Biochemist: An asparagine in a target loop is ringed by nanobody side chains in the starting model. The target is a DUF4920 domain-containing protein from an Acidobacteriota bacterium, possibly just one domain of it.

The target sequence is: MPTRLLLALALALSSLAAEESWTGLLTDAMCARQDQSVHPVSCMIGCAKGGFGLVLENGRFLKFDPAGNEKALAALKATSKEKQVEATVKGSLAGETIAVTALELK

The starting nanobody, numbered sequentially along its chain, is: QVQLQESGGGLVQAGGSLRLSCAASERLSRFVSMGWFRQAPGREREFLAQIDIKDGKTYYAESVKDRTTISRDNAKNTVYLEMNNLNADDTGIYFCAAFKRSKGSSLGFKTYWGQGTQVTVSS

Predicted structure:
Amino acid sequence: MPTRLLLALALALSSLAAEESWTGLLTDAMCARQDQSVHPVSCMIGCAKGGFGLVLENGRFLKFDPAGNEKALAALKATSKEKQVEATVKGSLAGETIAVTALELK
Amino acid sequence: QVQLQESGGGLVQAGGSLRLSCAASERLSRFVSMGWFRQAPGREREFLAQIDIKDGKTYYAESVKDRTTISRDNAKNTVYLEMNNLNADDTGIYFCAAFKRSKGSSLGFKTYWGQGTQVTVSS
Repeated sequence: MPTRLLLALALALSSLAAEESWTGLLTDAMCARQDQSVHPVSCMIGCAKGGFGLVLENGRFLKFDPAGNEKALAALKATSKEKQVEATVKGSLAGETIAVTALELK
Repeated sequence: QVQLQESGGGLVQAGGSLRLSCAASERLSRFVSMGWFRQAPGREREFLAQIDIKDGKTYYAESVKDRTTISRDNAKNTVYLEMNNLNADDTGIYFCAAFKRSKGSSLGFKTYWGQGTQVTVSS
């Protein structure tokens, strides 16, 4: 007779993904290589189709995933800043793309 | 006026190596970072590699990181790109870029571009 073993062990392996934080200038990916001092928020919003990312203080550009693009567009539409929008982004980096969990304008 | 001059392009056999130089008209310490980009016909300019001048930290595009090296020689005001195991997809114009902090901004950058050097990979 087979012994019934009732072990319903649902171990949710919580992987503590190392969450990182970046600070830089929020901009559209299309114009990330342009001088941000002459690139207004209205143009960033107009180029939303290409997605968004963060230009770091060393000139590096990190793209956002789709969730990050939604957060970025919403933040840009809500800000009263005209250009050079600083942001802090939290998430995890995969290649050159941030999987964004949080975005806050400074 | 920052000037960047790329050299070392030309015709390269598939499986061969690319070694490019970028001479800057200023000391490298005047820049925050320098990098290499390329542009194939009909495509957008693609990031390849960057080096931060102060601490020498390097960054590479994921697609090329296994076969690409960026380096510098501060005494010669020169940044180098080496790429191995070339294939036809590596054909394009290779650009040096320098990033300098924009006046009046703590996070703003001005990008200076070289004129580019053609690299053609043949079988």

How does it sit?

Structural biologist: All structures and binding effects here are computed, so they are plausible guesses rather than measurements. That asparagine is the target's Asn58. The nanobody's Ser33 and Gln50 hydrogen-bond to its backbone, Asp52 also bonds to it, and Val32 rests against it. Nearby, nanobody residues lie against the target's Arg60, Arg33 and Leu25.

Biochemist: What does L107E+T111Q do in CDR3?

Structural biologist: It is predicted to weaken binding greatly. Originally, the nanobody's Leu107 rests on the target's Gly24, Leu25, Glu57 and Glu86, and Thr111 bonds to the backbone of target Arg33. The variant cannot be placed reliably. A carboxylate between two glutamates may be repelled, though the edits are not separated here.

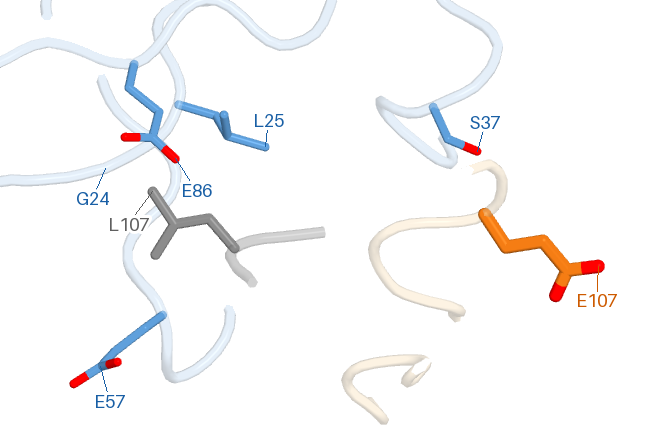
L107E near target Leu25, Glu57 and Glu86, overlaid on the earlier pose, with the old side chain gray, the new one orange and target residues blue. These views use one predicted model apiece and draw its polar contacts as dashes; the text goes by what most predictions agree on, which may be fewer bonds.

Biochemist: And S106G, next door?

Structural biologist: It is predicted to be harmless, with no gain. Serine grazes the target's Glu86, whereas glycine grazes its Gln84, and the nanobody's Ser105 loses its hydrogen bond to Gln84. Neither that bond nor the Ser106 hydroxyl seems essential. The starting design remains the current lead.

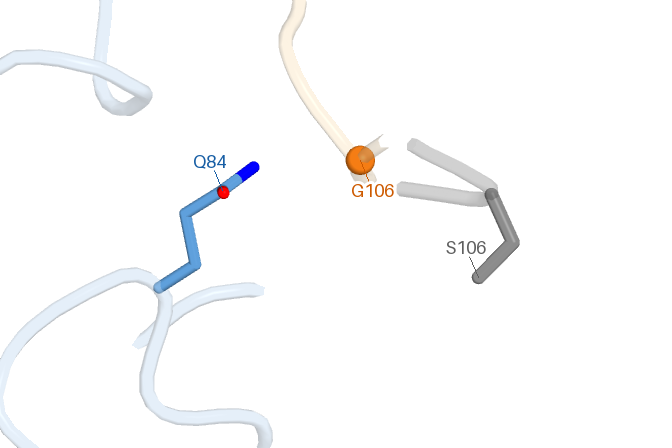
S106G beside target Gln84, with the old binder overlaid on the new pose.

Biochemist: How does D52E+S105R fare, spanning CDR2 and CDR3?

Structural biologist: It underperforms in silico. Glu52 keeps the aspartate's hydrogen bond and packing with target Asn58, and the nanobody's Tyr59 gains a bond there. Arg105 gives up serine's bond to target Gln84 and finds no stable partner. Either longer side chain could be responsible.

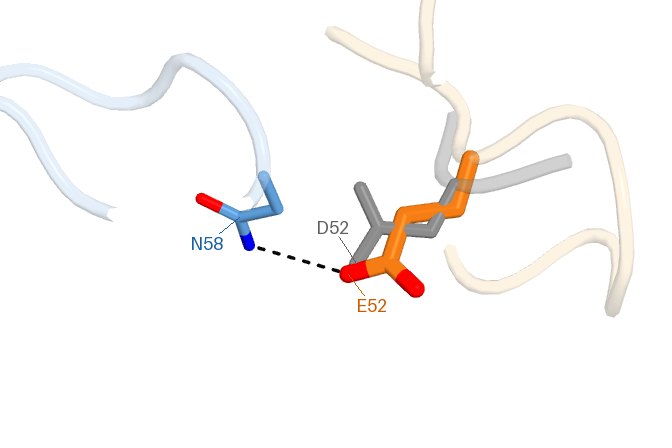
D52E beside target Asn58.

Biochemist: What about Y59T in CDR2?

Structural biologist: This variant is predicted to bind far worse. Tyrosine lies against the target's Arg60, and with threonine the model finds no dependable arrangement. An aromatic ring offers arginine a broad face that a short side chain presumably cannot replace.

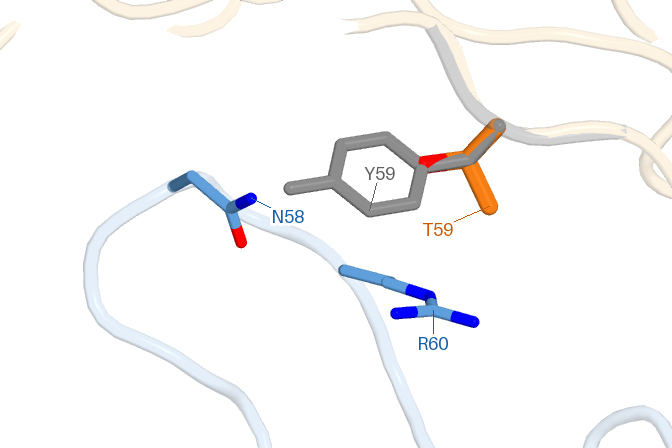
Y59T near target Asn58 and Arg60, overlaid on the earlier pose.

Biochemist: Take D52G+F109Y, in CDR2 and CDR3.

Structural biologist: It is inferior by the score. Glycine removes the carboxylate that bonds to target Asn58, while tyrosine adds a hydroxyl to a ring lying along the target from Val55 to Gly59. The new pose is too uncertain to say which matters.

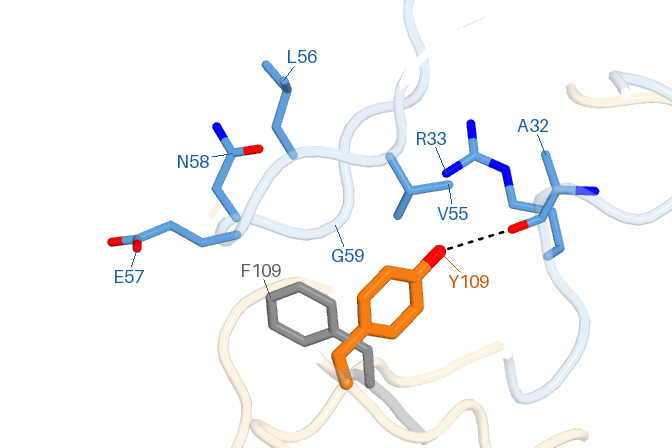
F109Y near target Arg33 and the stretch from Val55 to Gly59.

Biochemist: What does T111Q do alone?

Structural biologist: Predicted binding is essentially unchanged. Glutamine trades threonine's hydrogen bond to the target's Arg33 backbone for packing on that residue. This points to L107E as the likely problem in the earlier pair. The current lead stays.

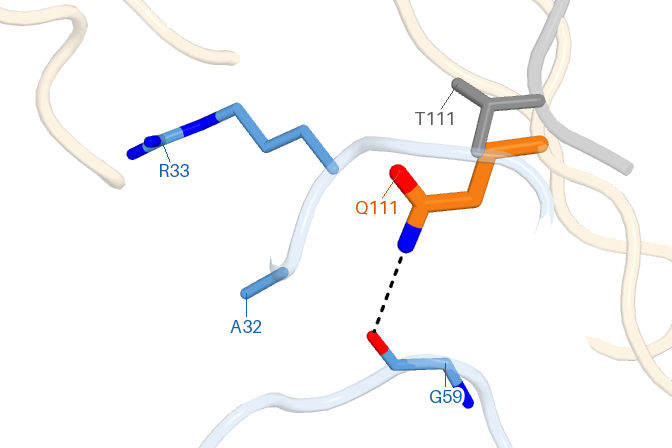
T111Q near target Ala32, Arg33 and Gly59.

Biochemist: And L107M?

Structural biologist: The score puts it level with the current lead, so it is not kept. Methionine holds on to the target's Leu25 and Glu86 while letting go of Gly24 and Glu57. A flexible, nonpolar chain of sufficient length seems an adequate substitute.

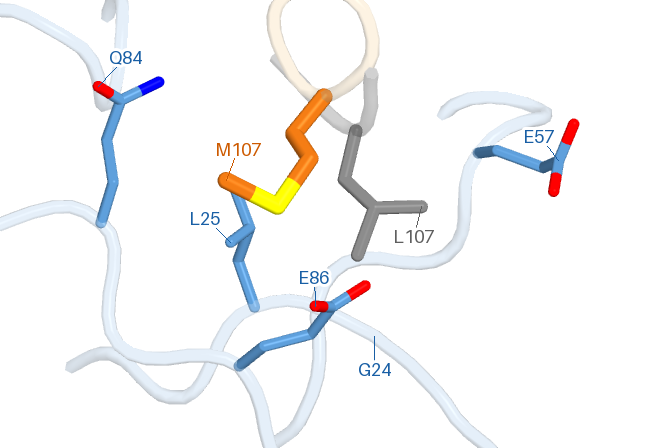
L107M near target Gly24, Leu25, Glu57 and Glu86.

Biochemist: How about D52G by itself?

Structural biologist: It is predicted to be harmful. Without aspartate's hydrogen bond and packing against target Asn58, the complex has no trustworthy pose, suggesting that this side chain helps position the nanobody. It could also account for the D52G+F109Y result, leaving tyrosine's effect unknown.

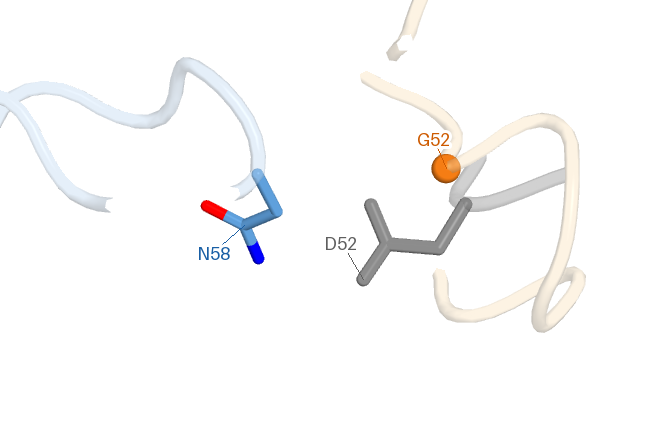
D52G beside target Asn58.

Biochemist: What happens with F109L?

Structural biologist: It outperforms in silico and becomes the current lead. Phenylalanine packs along the target from Val55 to Gly59, whereas leucine only brushes Asp35 and Leu56 through Gly59. Lighter contact does not explain the gain. Perhaps the smaller side chain lets CDR3 settle more comfortably.

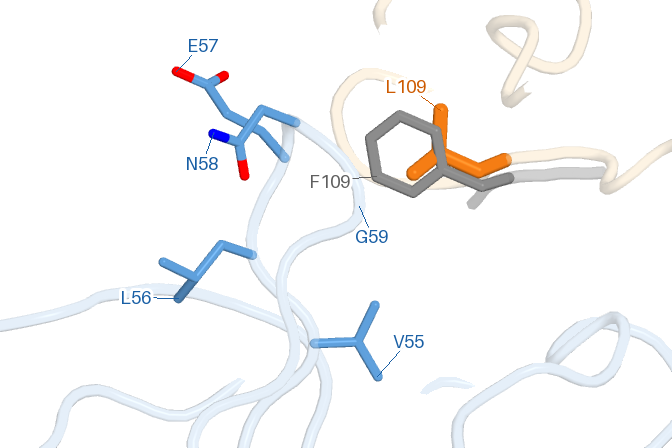
F109L beside target Val55, Leu56, Glu57, Asn58 and Gly59.

Biochemist: With Leu109 in place, what does L107V do?

Structural biologist: The prediction is weaker binding. Valine keeps the target's Leu25 but loses Gly24, Glu57 and Glu86. It is nonpolar like leucine and methionine, but probably too short to span this patch.

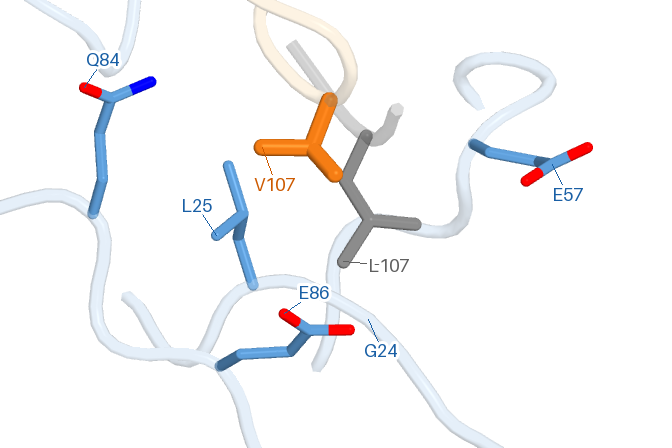
L107V near target Gly24, Leu25, Glu57 and Glu86.

Biochemist: And S106K?

Structural biologist: It is predicted to strengthen binding, so Lys106 joins Leu109 in the current lead. Serine skims the target's Glu57 and Glu86, and lysine skims only Glu57. No salt bridge appears, although a positive charge near these glutamates may help at a distance.

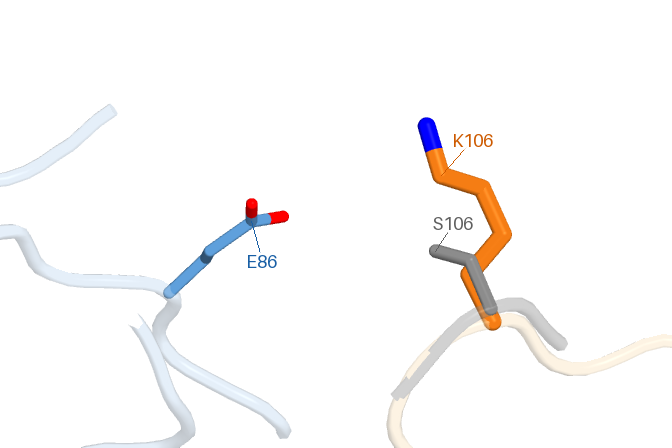
S106K near target Glu86.

Biochemist: What of D52M+F99Y, in CDR2 and CDR3?

Structural biologist: It underperforms badly in silico and yields no convincing pose. Methionine cannot reproduce aspartate's hydrogen bond to target Asn58, and tyrosine enlarges a ring that only grazed target Arg33. Losing the carboxylate fits the D52G result, but Tyr99 may contribute too.

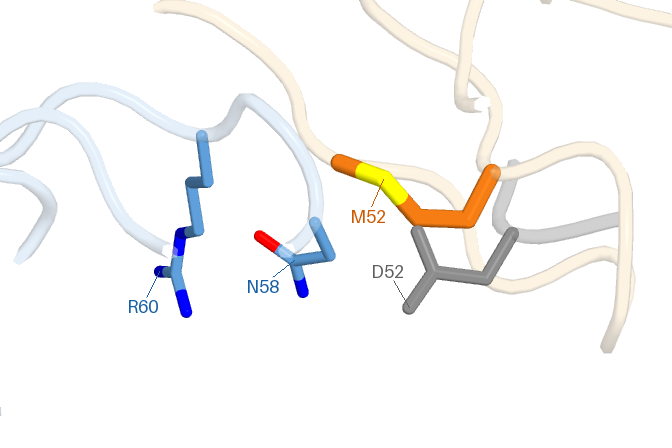
D52M near target Asn58 and Arg60.

Biochemist: Does S105G matter?

Structural biologist: It is predicted to be neutral and is not carried forward. Serine now just brushes the target's Gln84, and glycine has no lasting contact, so there seems little to lose. Elsewhere, the nanobody's Thr111 drops its bond to target Arg33, while Phe99 gains packing on target Gly59.

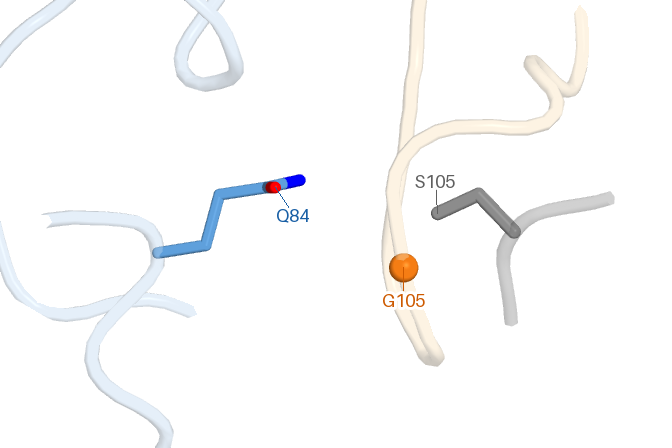
S105G near target Gln84.

Biochemist: How does S105Q+G108L compare, both in CDR3?

Structural biologist: It is superior by the score, and both edits enter the current lead. Gln105 only skims target Gln84, as serine did. Gly108 had no regular partner, but leucine rests on the target's Gln36, Ser37 and Gln84. Even polar residues offer carbon surfaces for packing, so leucine is the likelier contributor, though neither edit is isolated.

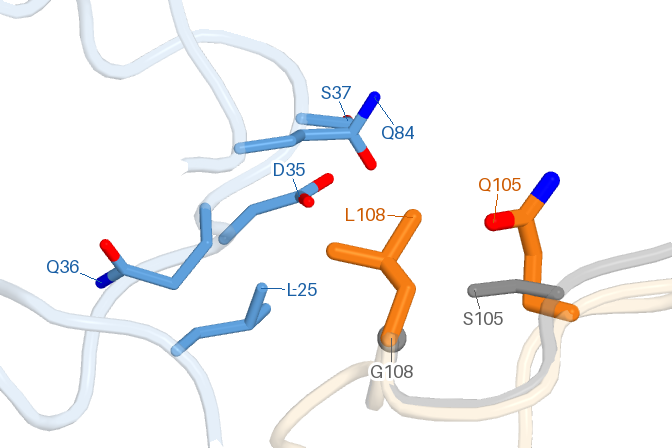
G108L and S105Q near target Gln36, Ser37 and Gln84.

Biochemist: Then what about K106L+L108G?

Structural biologist: Binding is predicted to be much worse. Leu106 lacks lysine's charge and its light touch on target Glu57, and Gly108 abandons the target's Gln36, Ser37 and Gln84. The nanobody's Gln105 gains a hydrogen bond to Gln84, apparently too little to compensate. Both losses may count.

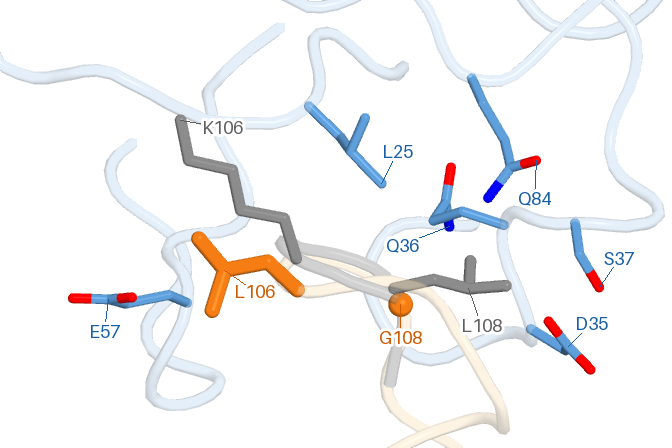
L108G and K106L near target Gln36, Ser37, Glu57 and Gln84.

Biochemist: And V32S+L109I, in CDR1 and CDR3?

Structural biologist: The pair is predicted to weaken binding. Valine's packing on target Asn58 dwindles to serine's glancing contact with Glu57 and Asn58. Ile109 presses on the target's Glu57 and Gly59 more than leucine does, while the nanobody's Leu107 loses Glu57. Less cover for Asn58 or a shifted CDR3 could explain it.

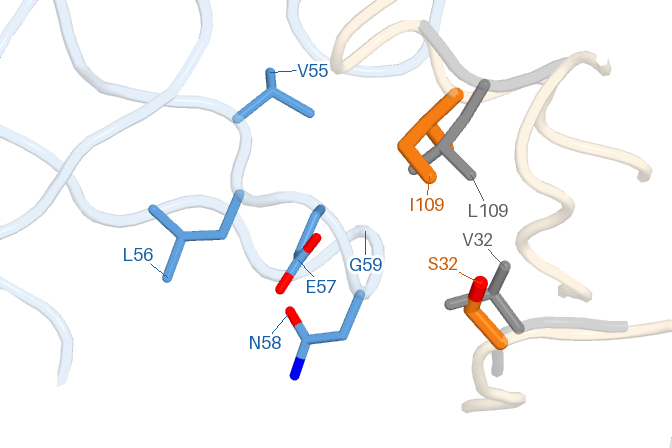
L109I and V32S near target Glu57, Asn58 and Gly59.

Biochemist: What does R101Q+L108M do in CDR3?

Structural biologist: It is inferior by the score. In the current lead, Arg101 packs on the target's Glu57 and bonds to its backbone, whereas glutamine makes no sustained contact. Met108 keeps leucine's partners, target Gln36, Ser37 and Gln84. Suspicion therefore falls on losing arginine's reach and charge, without clearing methionine.

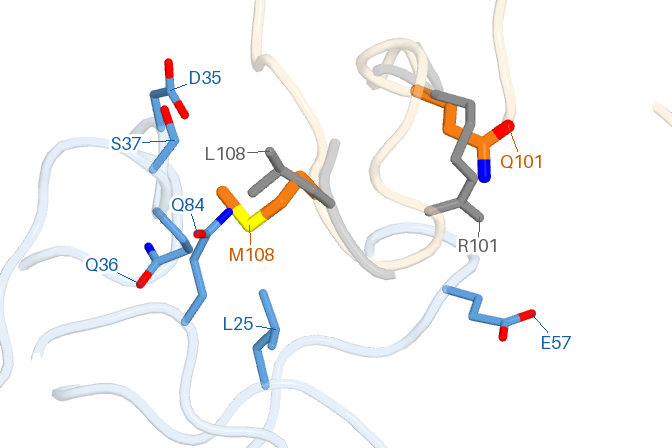
L108M and R101Q near target Gln36, Ser37, Glu57 and Gln84.

Biochemist: How does Y59N fare?

Structural biologist: It is predicted to be very harmful. Asparagine still packs on the target's Arg60 and even adds a hydrogen bond, so the contacts alone do not explain this. Together with Y59T, it suggests that tyrosine's large aromatic face is what matters.

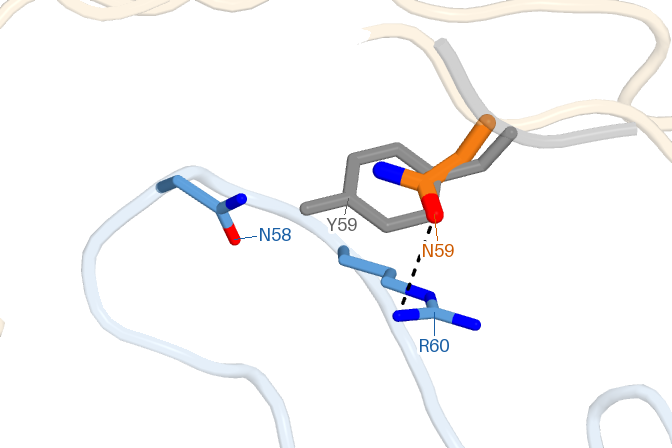
Y59N near target Asn58 and Arg60.

Biochemist: And L107P?

Structural biologist: This variant is predicted to bind worse. Proline retains the target's Leu25 and Glu86 but loses Gly24 and Glu57, and the nanobody's Thr111 loses its bond to target Arg33. Methionine kept the same partners as proline without penalty, so proline's short reach or rigid backbone is the likelier cause.

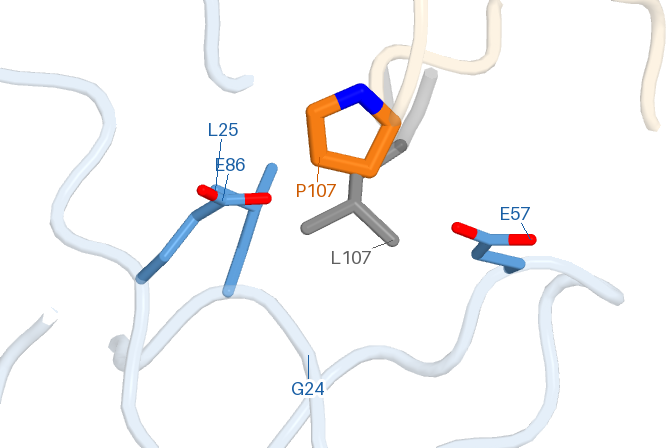
L107P near target Gly24, Leu25, Glu57 and Glu86.

Biochemist: Which design comes out best overall?

Structural biologist: The one carrying S105Q+S106K+G108L+F109L, all in CDR3. It is predicted to bind far better than the start, and its interface is modelled with confidence.

Its sequence is: QVQLQESGGGLVQAGGSLRLSCAASERLSRFVSMGWFRQAPGREREFLAQIDIKDGKTYYAESVKDRTTISRDNAKNTVYLEMNNLNADDTGIYFCAAFKRSKGQKLLLKTYWGQGTQVTVSS

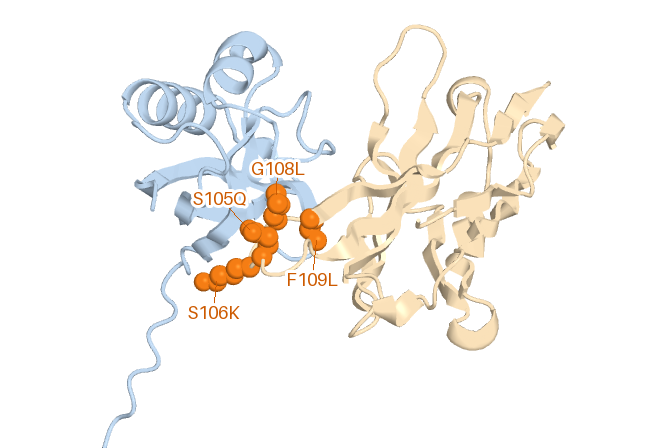
The whole final complex, with the target pale blue, the binder pale orange and side chains that differ from the start as orange spheres.

Biochemist: So what does this target want from a binder?

Structural biologist: The predictions favor enclosing target Asn58 with the nanobody's Val32, Ser33, Gln50 and a hydrogen-bonding Asp52, and laying an aromatic Tyr59 against target Arg60. They retain Arg101 at target Glu57, and framework Phe37 and Trp113 against target Arg33, where nanobody position 111 accepts threonine or glutamine.

In CDR3, they favor leucine or methionine at 107 against target Leu25, lysine at 106 near the target's glutamates, and leucine over phenylalanine at 109. Leucine at 108, paired with Gln105, covers the target's Gln36, Ser37 and Gln84. They argue against small polar residues at 59, removing the side chain at 52, and valine, proline or probably a negative charge at 107. Extra contact alone is a poor guide, since a new hydrogen bond can accompany a predicted loss and lighter packing a predicted gain.